A minibinder against a DUF2141 domain-containing protein

An arginine sits on a loop of this target, a DUF2141 domain-containing protein from Pseudomonadota, close to a strand whose backbone is open for pairing. The binder is a 67-residue miniprotein. All the structures here, and the direction of every change in binding, are computed predictions that no measurement has confirmed.

Target sequence: MQSIFRTLGLSLLLASGVGAAGLASAAAIEVRVQGVTTAKGTVRVAICDKATFLKDCPYAASAAARVGETVVTVDDLPPGTWAVLSFQDENDNGKLDRNALGIPKERYAFSRDARGRFGPPSFEDAAFVLRDEKAVSYIKLR

Starting binder sequence: MAIRRIDDDDDDDYDYYEMYFPFKDKNGEPVTYYMTEEVPKNDPGREETLREMYEKYYDYFYKKEIQ

Computed backbone of the complex, before any changes:
């Protein structure tokens, strides 16, 4: 019974040249998060399009915090216009912690060093076009 | 040199530039590095400053990818 599945998979070996199209249509981004001052917790990366910016973003990854530079990789990212939010989640609660005024308590940064005057930056200020199959983006926490 | 000025609404003393470094890794696969840098708005030598930054980062990333 299992061979029916695997035989169809072997027939798709001729479509492996077609299956390699997945590599051509998918991207990856390696986020090198700089400005990590303690080895506490987890460095988290969220990758957002315009519709999800500052909401629940479709792509995310994390790595244990390493002082100086922490590398977080997000695979299987479609080419497009994306904004990246990075932060150090020191208590490992999965959230960017905020004070009573709603201001983030943990160090964070957006791609392109985007900043808002009276709140978060716009998506357009943070967003970049991802076209290559592999990208490396340097982001420094503040 | 692939440098693009970032348009923003910040009223500070800096202009921001995004730098792109397209390479191939040791397996021949394309990889592009993205960095953002700042230059003072009133720097008369900004083009020289950006060139020097770009060349320094280029050498750094090049060595990482071929070594």
């Amino acid at each position: 019974m299992q061979s029916i599945f695997r035989t169809l998979g072997l027939s798709l070996l001729l479509a492996s040249g077609v299956g390699a199209a997945g590599l051509a249509s998918a991207a990856a981004i390696e986020v090198r998060v700089q400005g990590v001052t303690t080895a506490k917790g987890t460095v988290r990366v969220a990758i957002c399009d315009k519709a999800t910016f500052l909401k629940d973003c479709p792509y995310a990854a994390s790595a244990a915090a390493r002082v100086g530079e922490t590398v977080v990789t997000v695979d299987d990212l479609p080419p497009g216009t994306w904004a990246v939010l990075s932060f150090q989640d020191e208590n490992d609660n999965g959230k960017l912690d905020r004070n009573a005024l709603g201001i983030p308590k943990e160090r964070y940064a957006f791609s392109r060093d985007a900043r808002g005057r009276f709140g978060p930056p716009s998506f357009e200020d943070a967003a970049f076009v991802l076209r290559d199959e592999k990208a490396v983006s340097y982001i420094k926490l503040r | 040199m692939a440098i693009r000025r970032i348009d923003d609404d910040d009223d500070d003393d800096y202009d921001y530039y995004e730098m792109y470094f397209p390479f191939k890794d040791k397996n021949g696969e394309p990889v592009t590095y993205y960095m953002t840098e700042e230059v003072p708005k009133n720097d008369p030598g900004r083009e020289e400053t950006l060139r020097e930054m770009y060349e320094k980062y280029y050498d750094y990333f090049y060595k990482k990818e071929i070594q």

The arginine is Arg112, and at the start it has both a salt bridge to the binder's Glu18 and a like-charged neighbour in the binder's Arg4. The binder's third strand pairs with the target through backbone hydrogen bonds, from Thr32 and Tyr34 to the target's Lys134, Val136 and Tyr138. Every edit is made to the binder, and the starting design is the first running best.

The first variant combines I6E, V31A and Y34W, and its predicted hold on the target is looser than that of the running best. The original residues lie against the target's Arg112, Lys134 and Ala135 respectively, the first only lightly. The variant finds no reliable placement, so I can't single out one edit for blame.

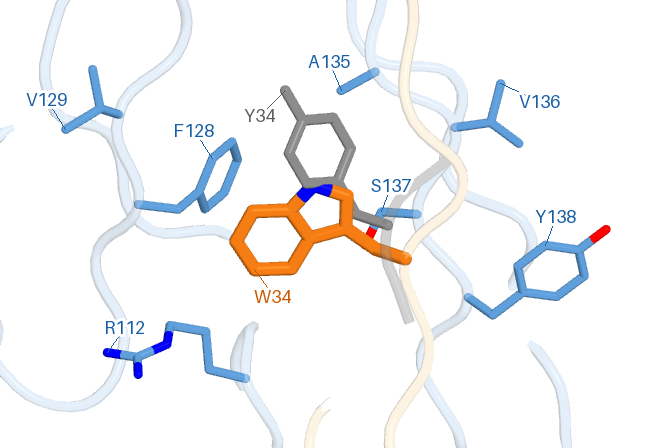
Y34W, with the old side chain in gray, the new one in orange and the target in blue, including Phe128, Ala135 and Ser137. The close-ups each come from a single predicted structure, whose polar contacts are dashed; the text follows the consensus of the predictions, so the two can differ.

In simulations of the complex, the T32A variant is predicted to bind about as favorably as the running best. Alanine keeps the backbone hydrogen bonds to the target's Lys134 and Val136 and rests against Glu133, so the pairing seems not to need the threonine side chain. The edit is not kept.

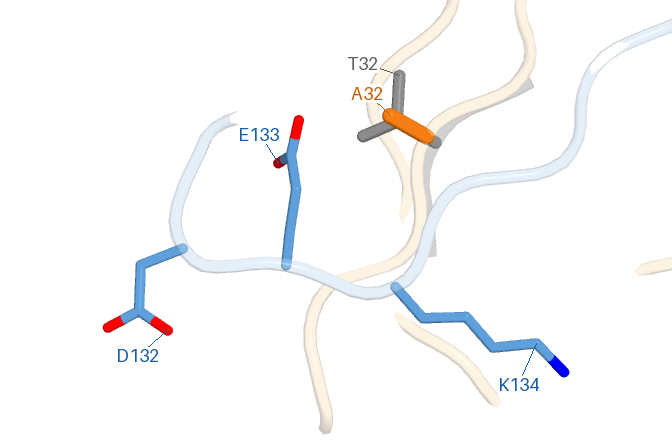
T32A beside the target's Asp132, Glu133 and Lys134.

If I had to sum up the prediction for D7I in a word, it'd be neutral. Neither residue makes lasting contact from this binder loop. Nearby, the binder's Asp11 gains a salt bridge to the target's Arg115, without evident benefit, and Asp7 stays.

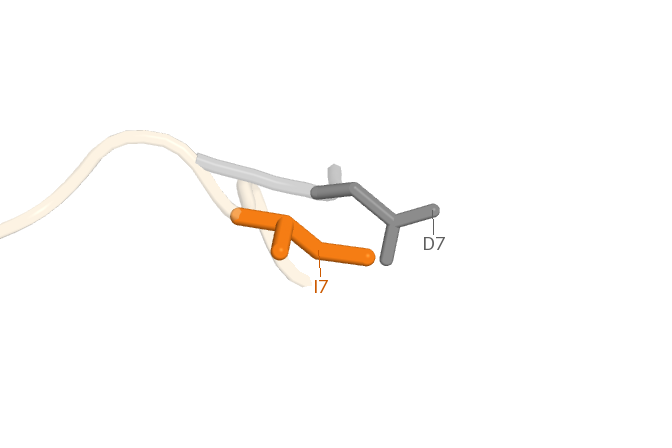
D7I, with no target residue near enough to draw.

V31E leaves the modelled hold looser. The third-strand valine lies against the target's Lys134, and with glutamate there is no dependable pose. An acid beside a lysine sounds attractive, but much of lysine is hydrocarbon, and I suspect that is the part this position uses.

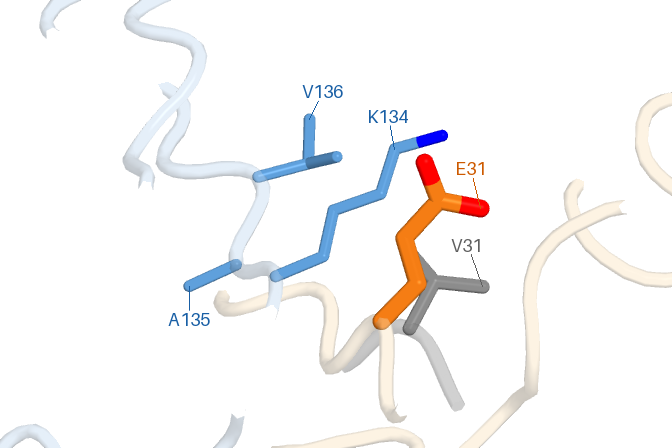
V31E, laid onto the earlier design's pose, near the target's Lys134, Ala135 and Val136.

The Y33A variant is computed to bind less favorably than the running best. The binder's Tyr33 covers the target's Val136 and Tyr138, and with alanine the binder has no convincing placement. A methyl group is probably too small to shelter the paired strands as the ring does.

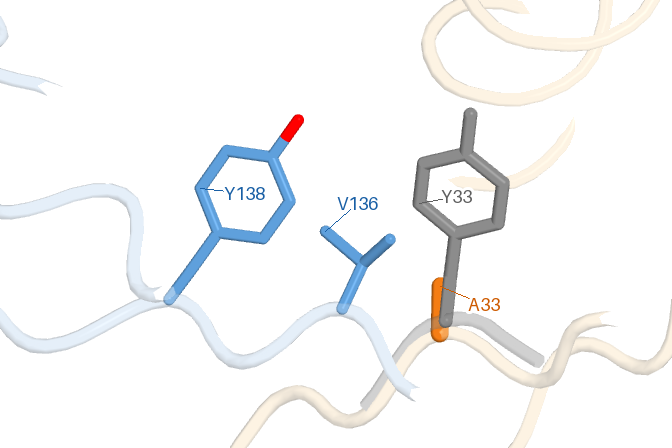
Y33A opposite the target's Val136 and Tyr138.

For E29K, the predicted verdict is better, by a large margin. Glutamate at this end of the third strand has no stable partner. Lysine forms a salt bridge with the target's Asp132, lies along Asp132 and Glu133, and hydrogen-bonds to the backbone of Ala26. The pose shifts, and the binder's Pro30 joins the backbone pairing at the target's Lys134. A long, positive side chain appears to suit this acidic loop, and the variant becomes the running best.

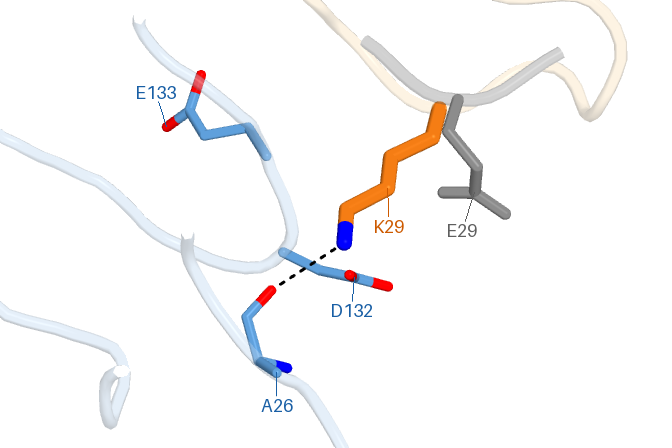
E29K, with the old binder laid onto the new pose, among the target's Ala26, Asp132 and Glu133.

M35V loosens the predicted hold. Both methionine and valine reach the target's Tyr138 from the third strand, so the contacts don't explain the loss.

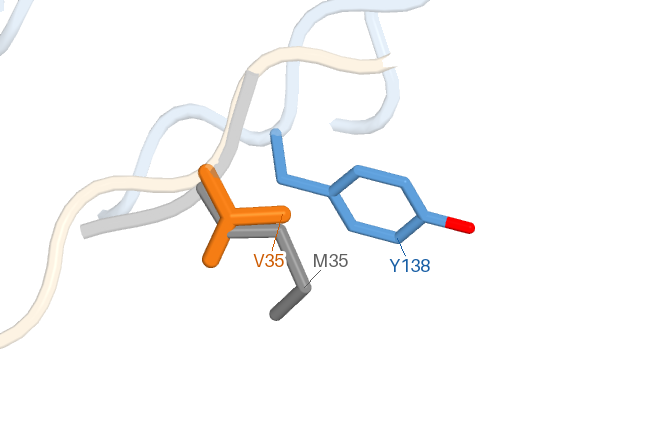
M35V next to the target's Tyr138.

In the modelled complex, V31W binds about as well as the running best. Tryptophan keeps the contact with the target's Lys134, and the binder's Glu65 picks up a salt bridge to the target's Arg32. There seems to be room for a bigger hydrophobic group but no reward for it, and valine stays.

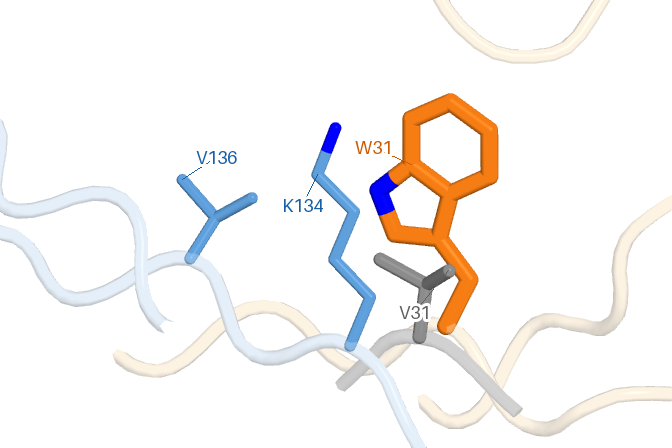
V31W by the target's Lys134 and Val136.

The short answer on V31T is that it is predicted to be far worse. Threonine still meets the target's Lys134, but the binder's Lys29 loses its salt bridge to the target's Asp132. Threonine is nearly valine's shape, so with tryptophan tolerated and glutamate not, I read this position as more sensitive to polarity than to bulk.

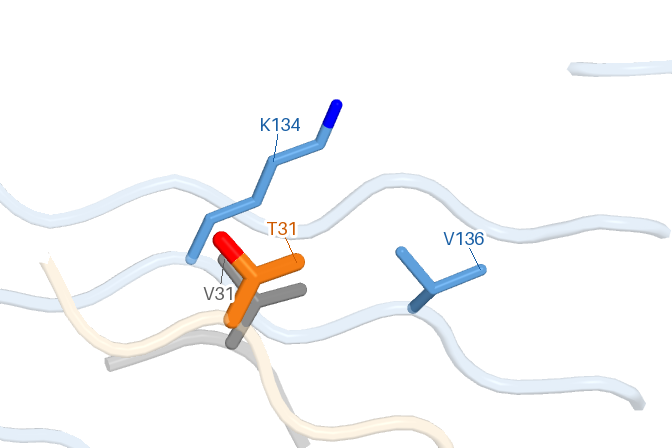
V31T by the target's Lys134 and Val136.

T36V leaves the computed hold about as it was. In the running best, this third-strand threonine touches the target's Asp113, and valine touches Arg112 as well. The added contact brings no clear gain, so threonine remains.

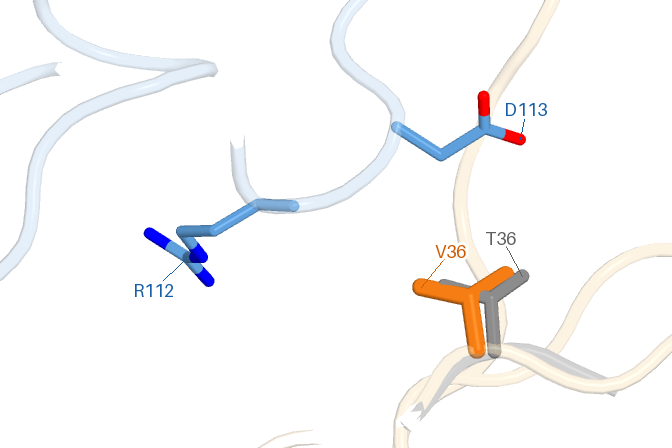
T36V near the target's Arg112 and Asp113.

The K29V variant is predicted to bind less favorably than the running best. Valine only grazes the target's Glu133, giving up the bonds to Asp132 and Ala26. That suggests the earlier gain comes from lysine's reach and charge, beyond simply removing an acid.

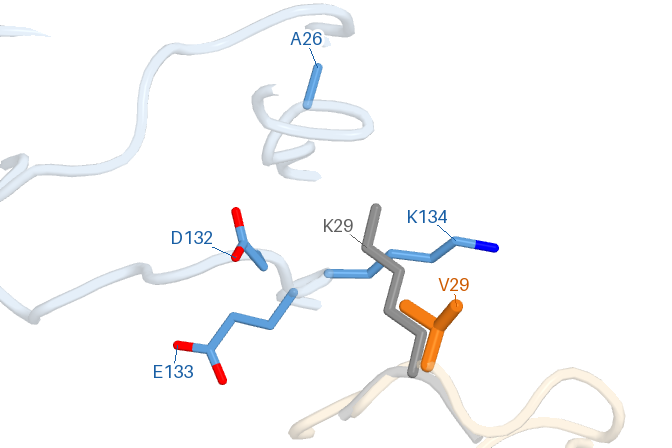
K29V with the target's Ala26, Asp132, Glu133 and Lys134.

My word for the prediction on R4E, D7K and M35T together is better. Glu4, on the first strand, removes the like charge beside the target's Arg112, though it hardly touches that residue yet. The binder's Lys7 just reaches the target's Asp125, and Thr35 has less contact with the target's Tyr138 than methionine had. The binder's Lys29 also loses its salt bridge. Better charge matching is my guess, but no edit is isolated, and all three enter the running best.

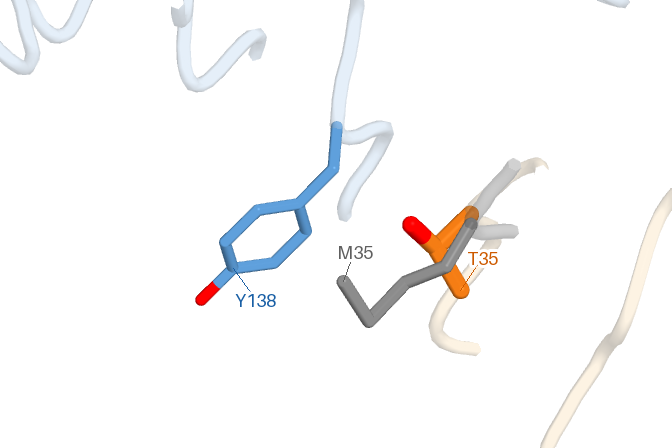
M35T next to the target's Tyr138.

I6L makes the predicted hold tighter. Isoleucine in this binder loop only brushes the target's Arg112, whereas leucine settles against it. Moving the branch farther from the backbone probably improves the fit to the arginine's long side chain. Leu6 is carried forward.

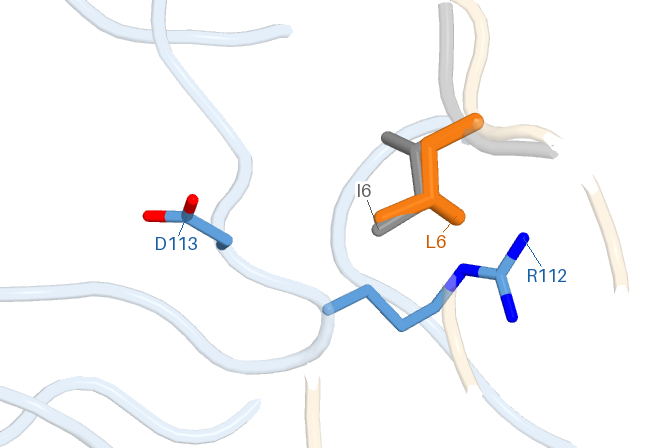
I6L beside the target's Arg112 and Asp113.

The D9L variant is modelled as binding far less favorably than the running best. The binder's Asp9 rests against the target's Arg117, while leucine finds no steady partner. The binder's Thr36 and Glu37 also lose their hydrogen bond and salt bridge, respectively, to the target's Lys140. The aspartate may help position its loop against a basic surface.

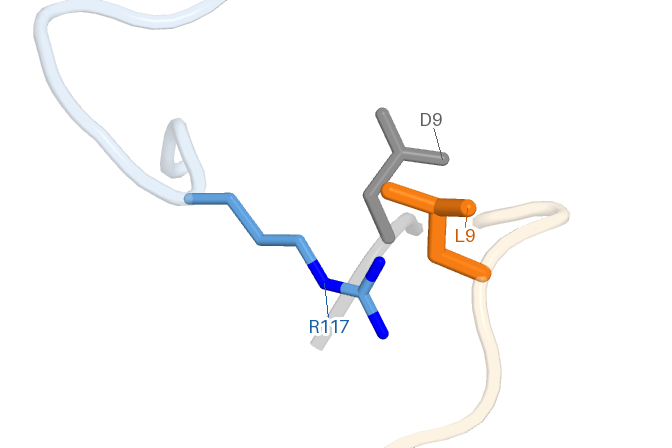
D9L, with the old binder laid onto the new pose, near the target's Arg117.

Taken together, E4S, Y33A and T36S come out far worse in the prediction. In the running best, Glu4 now has a salt bridge to the target's Arg112, which serine loses. Ala33 gives up the target's Tyr138 and scarcely meets Val136, and Ser36 keeps only a light touch on the target's Asp113. Y33A has already hurt alone, but its share here is unknown.

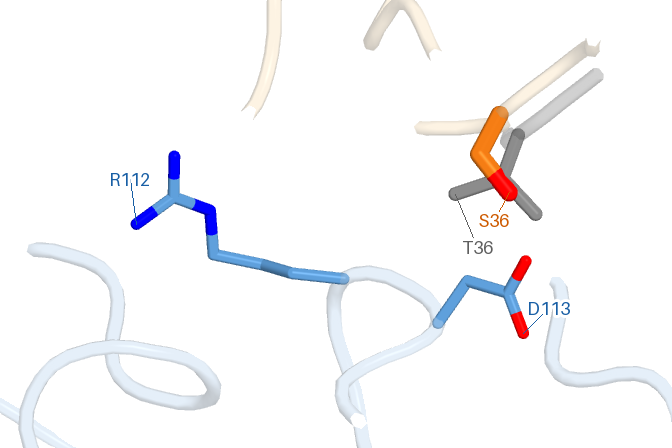
T36S near the target's Arg112 and Asp113.

Y34I leaves the computed hold tighter. The backbone bonds to the target's Val136 and Tyr138 persist, while the packing moves from Ala135 to Ser137. The binder's Thr35 closes on the target's Tyr138, and its Glu65 bridges to the target's Arg32, though its Glu18 loses the salt bridge to Arg112 and its Tyr33 leaves Tyr138. Isoleucine's preference for strands may steady the pairing, and it joins the running best.

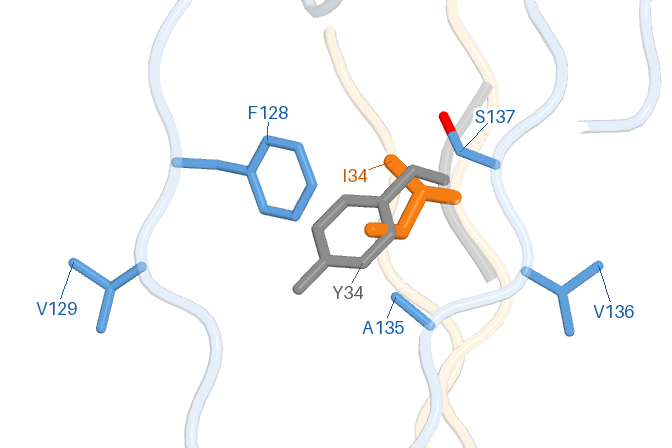
Y34I among the target's Phe128, Ala135, Val136 and Ser137.

The Y33S variant is expected to bind far less favorably than the running best. Serine only skims the target's Val136, where the ring lay, and the binder's Ile34 loses contact with the target's Ser137. As with alanine, a small side chain seems unable to cover this patch.

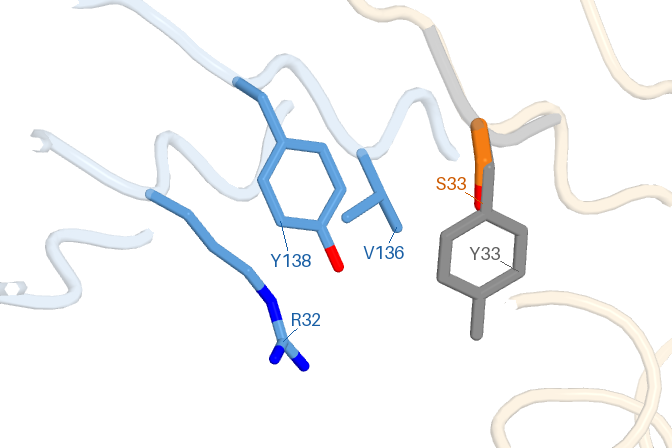
Y33S with the target's Arg32, Val136 and Tyr138.

I'd sum up the prediction for D9Y, E18H and I34V as far worse. Beforehand, Asp9 lightly touches the target's Arg115, Glu18 on the second strand lies against its Arg112, and Ile34 meets its Ser137. Afterwards there is no trustworthy pose. Removing acids near arginines is a plausible cause, but I can't separate that from shortening Ile34.

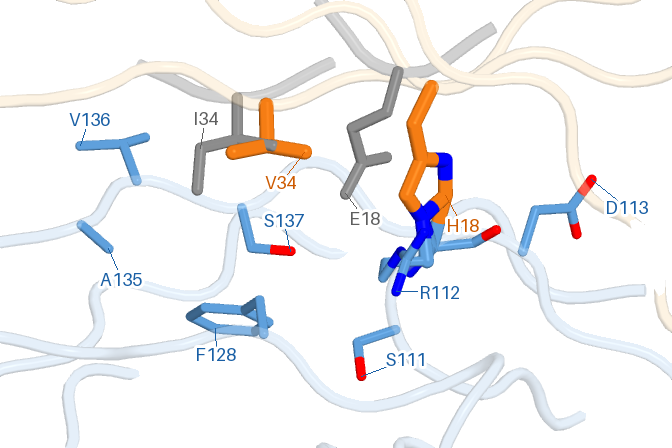
I34V and E18H, with target residues including Arg112, Phe128 and Ser137.

The best design overall is the one that gains Y34I, and it carries R4E, I6L, D7K, E29K, Y34I and M35T. It is predicted to bind far better than the start, with a confidently modelled interface.

Final binder sequence: MAIERLKDDDDDDYDYYEMYFPFKDKNGKPVTYITTEEVPKNDPGREETLREMYEKYYDYFYKKEIQ

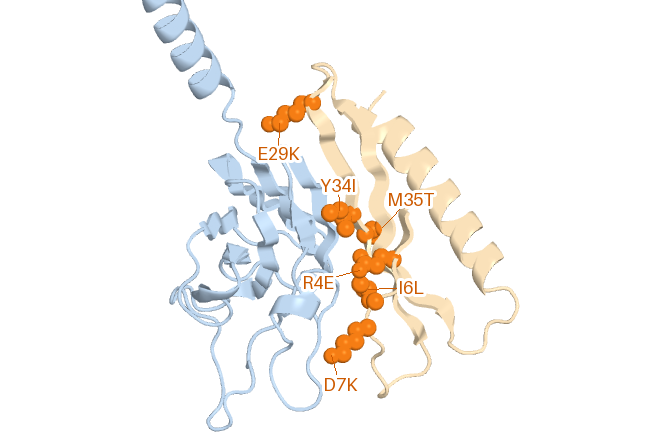
The whole final complex, with the target in pale blue, the binder in pale orange and the side chains that differ from the start as orange spheres.

What the predictions favor is a binder strand whose positions 30, 32 and 34 pair with the backbone of the target's Lys134, Val136 and Tyr138. Along it they prefer a hydrophobic residue at 31 against Lys134, a large one such as tyrosine at 33 over Val136, and isoleucine over tyrosine at 34. The binder's Thr35 and helix residue Phe61 meet the target's Tyr138. Lysine at 29 is favored near the target's acidic loop, although its contacts there do not persist in the final model.

Around that strand, the favored design matches charges: the binder's Glu4, Leu6 and Glu18 surround the target's Arg112, Lys7 pairs with the target's Asp125, and Glu65 with the target's Arg32. The predictions argue against polar residues at binder position 31, small ones at 33, valine at 29 or in place of Met35, and trading Asp9 for a hydrophobic side chain.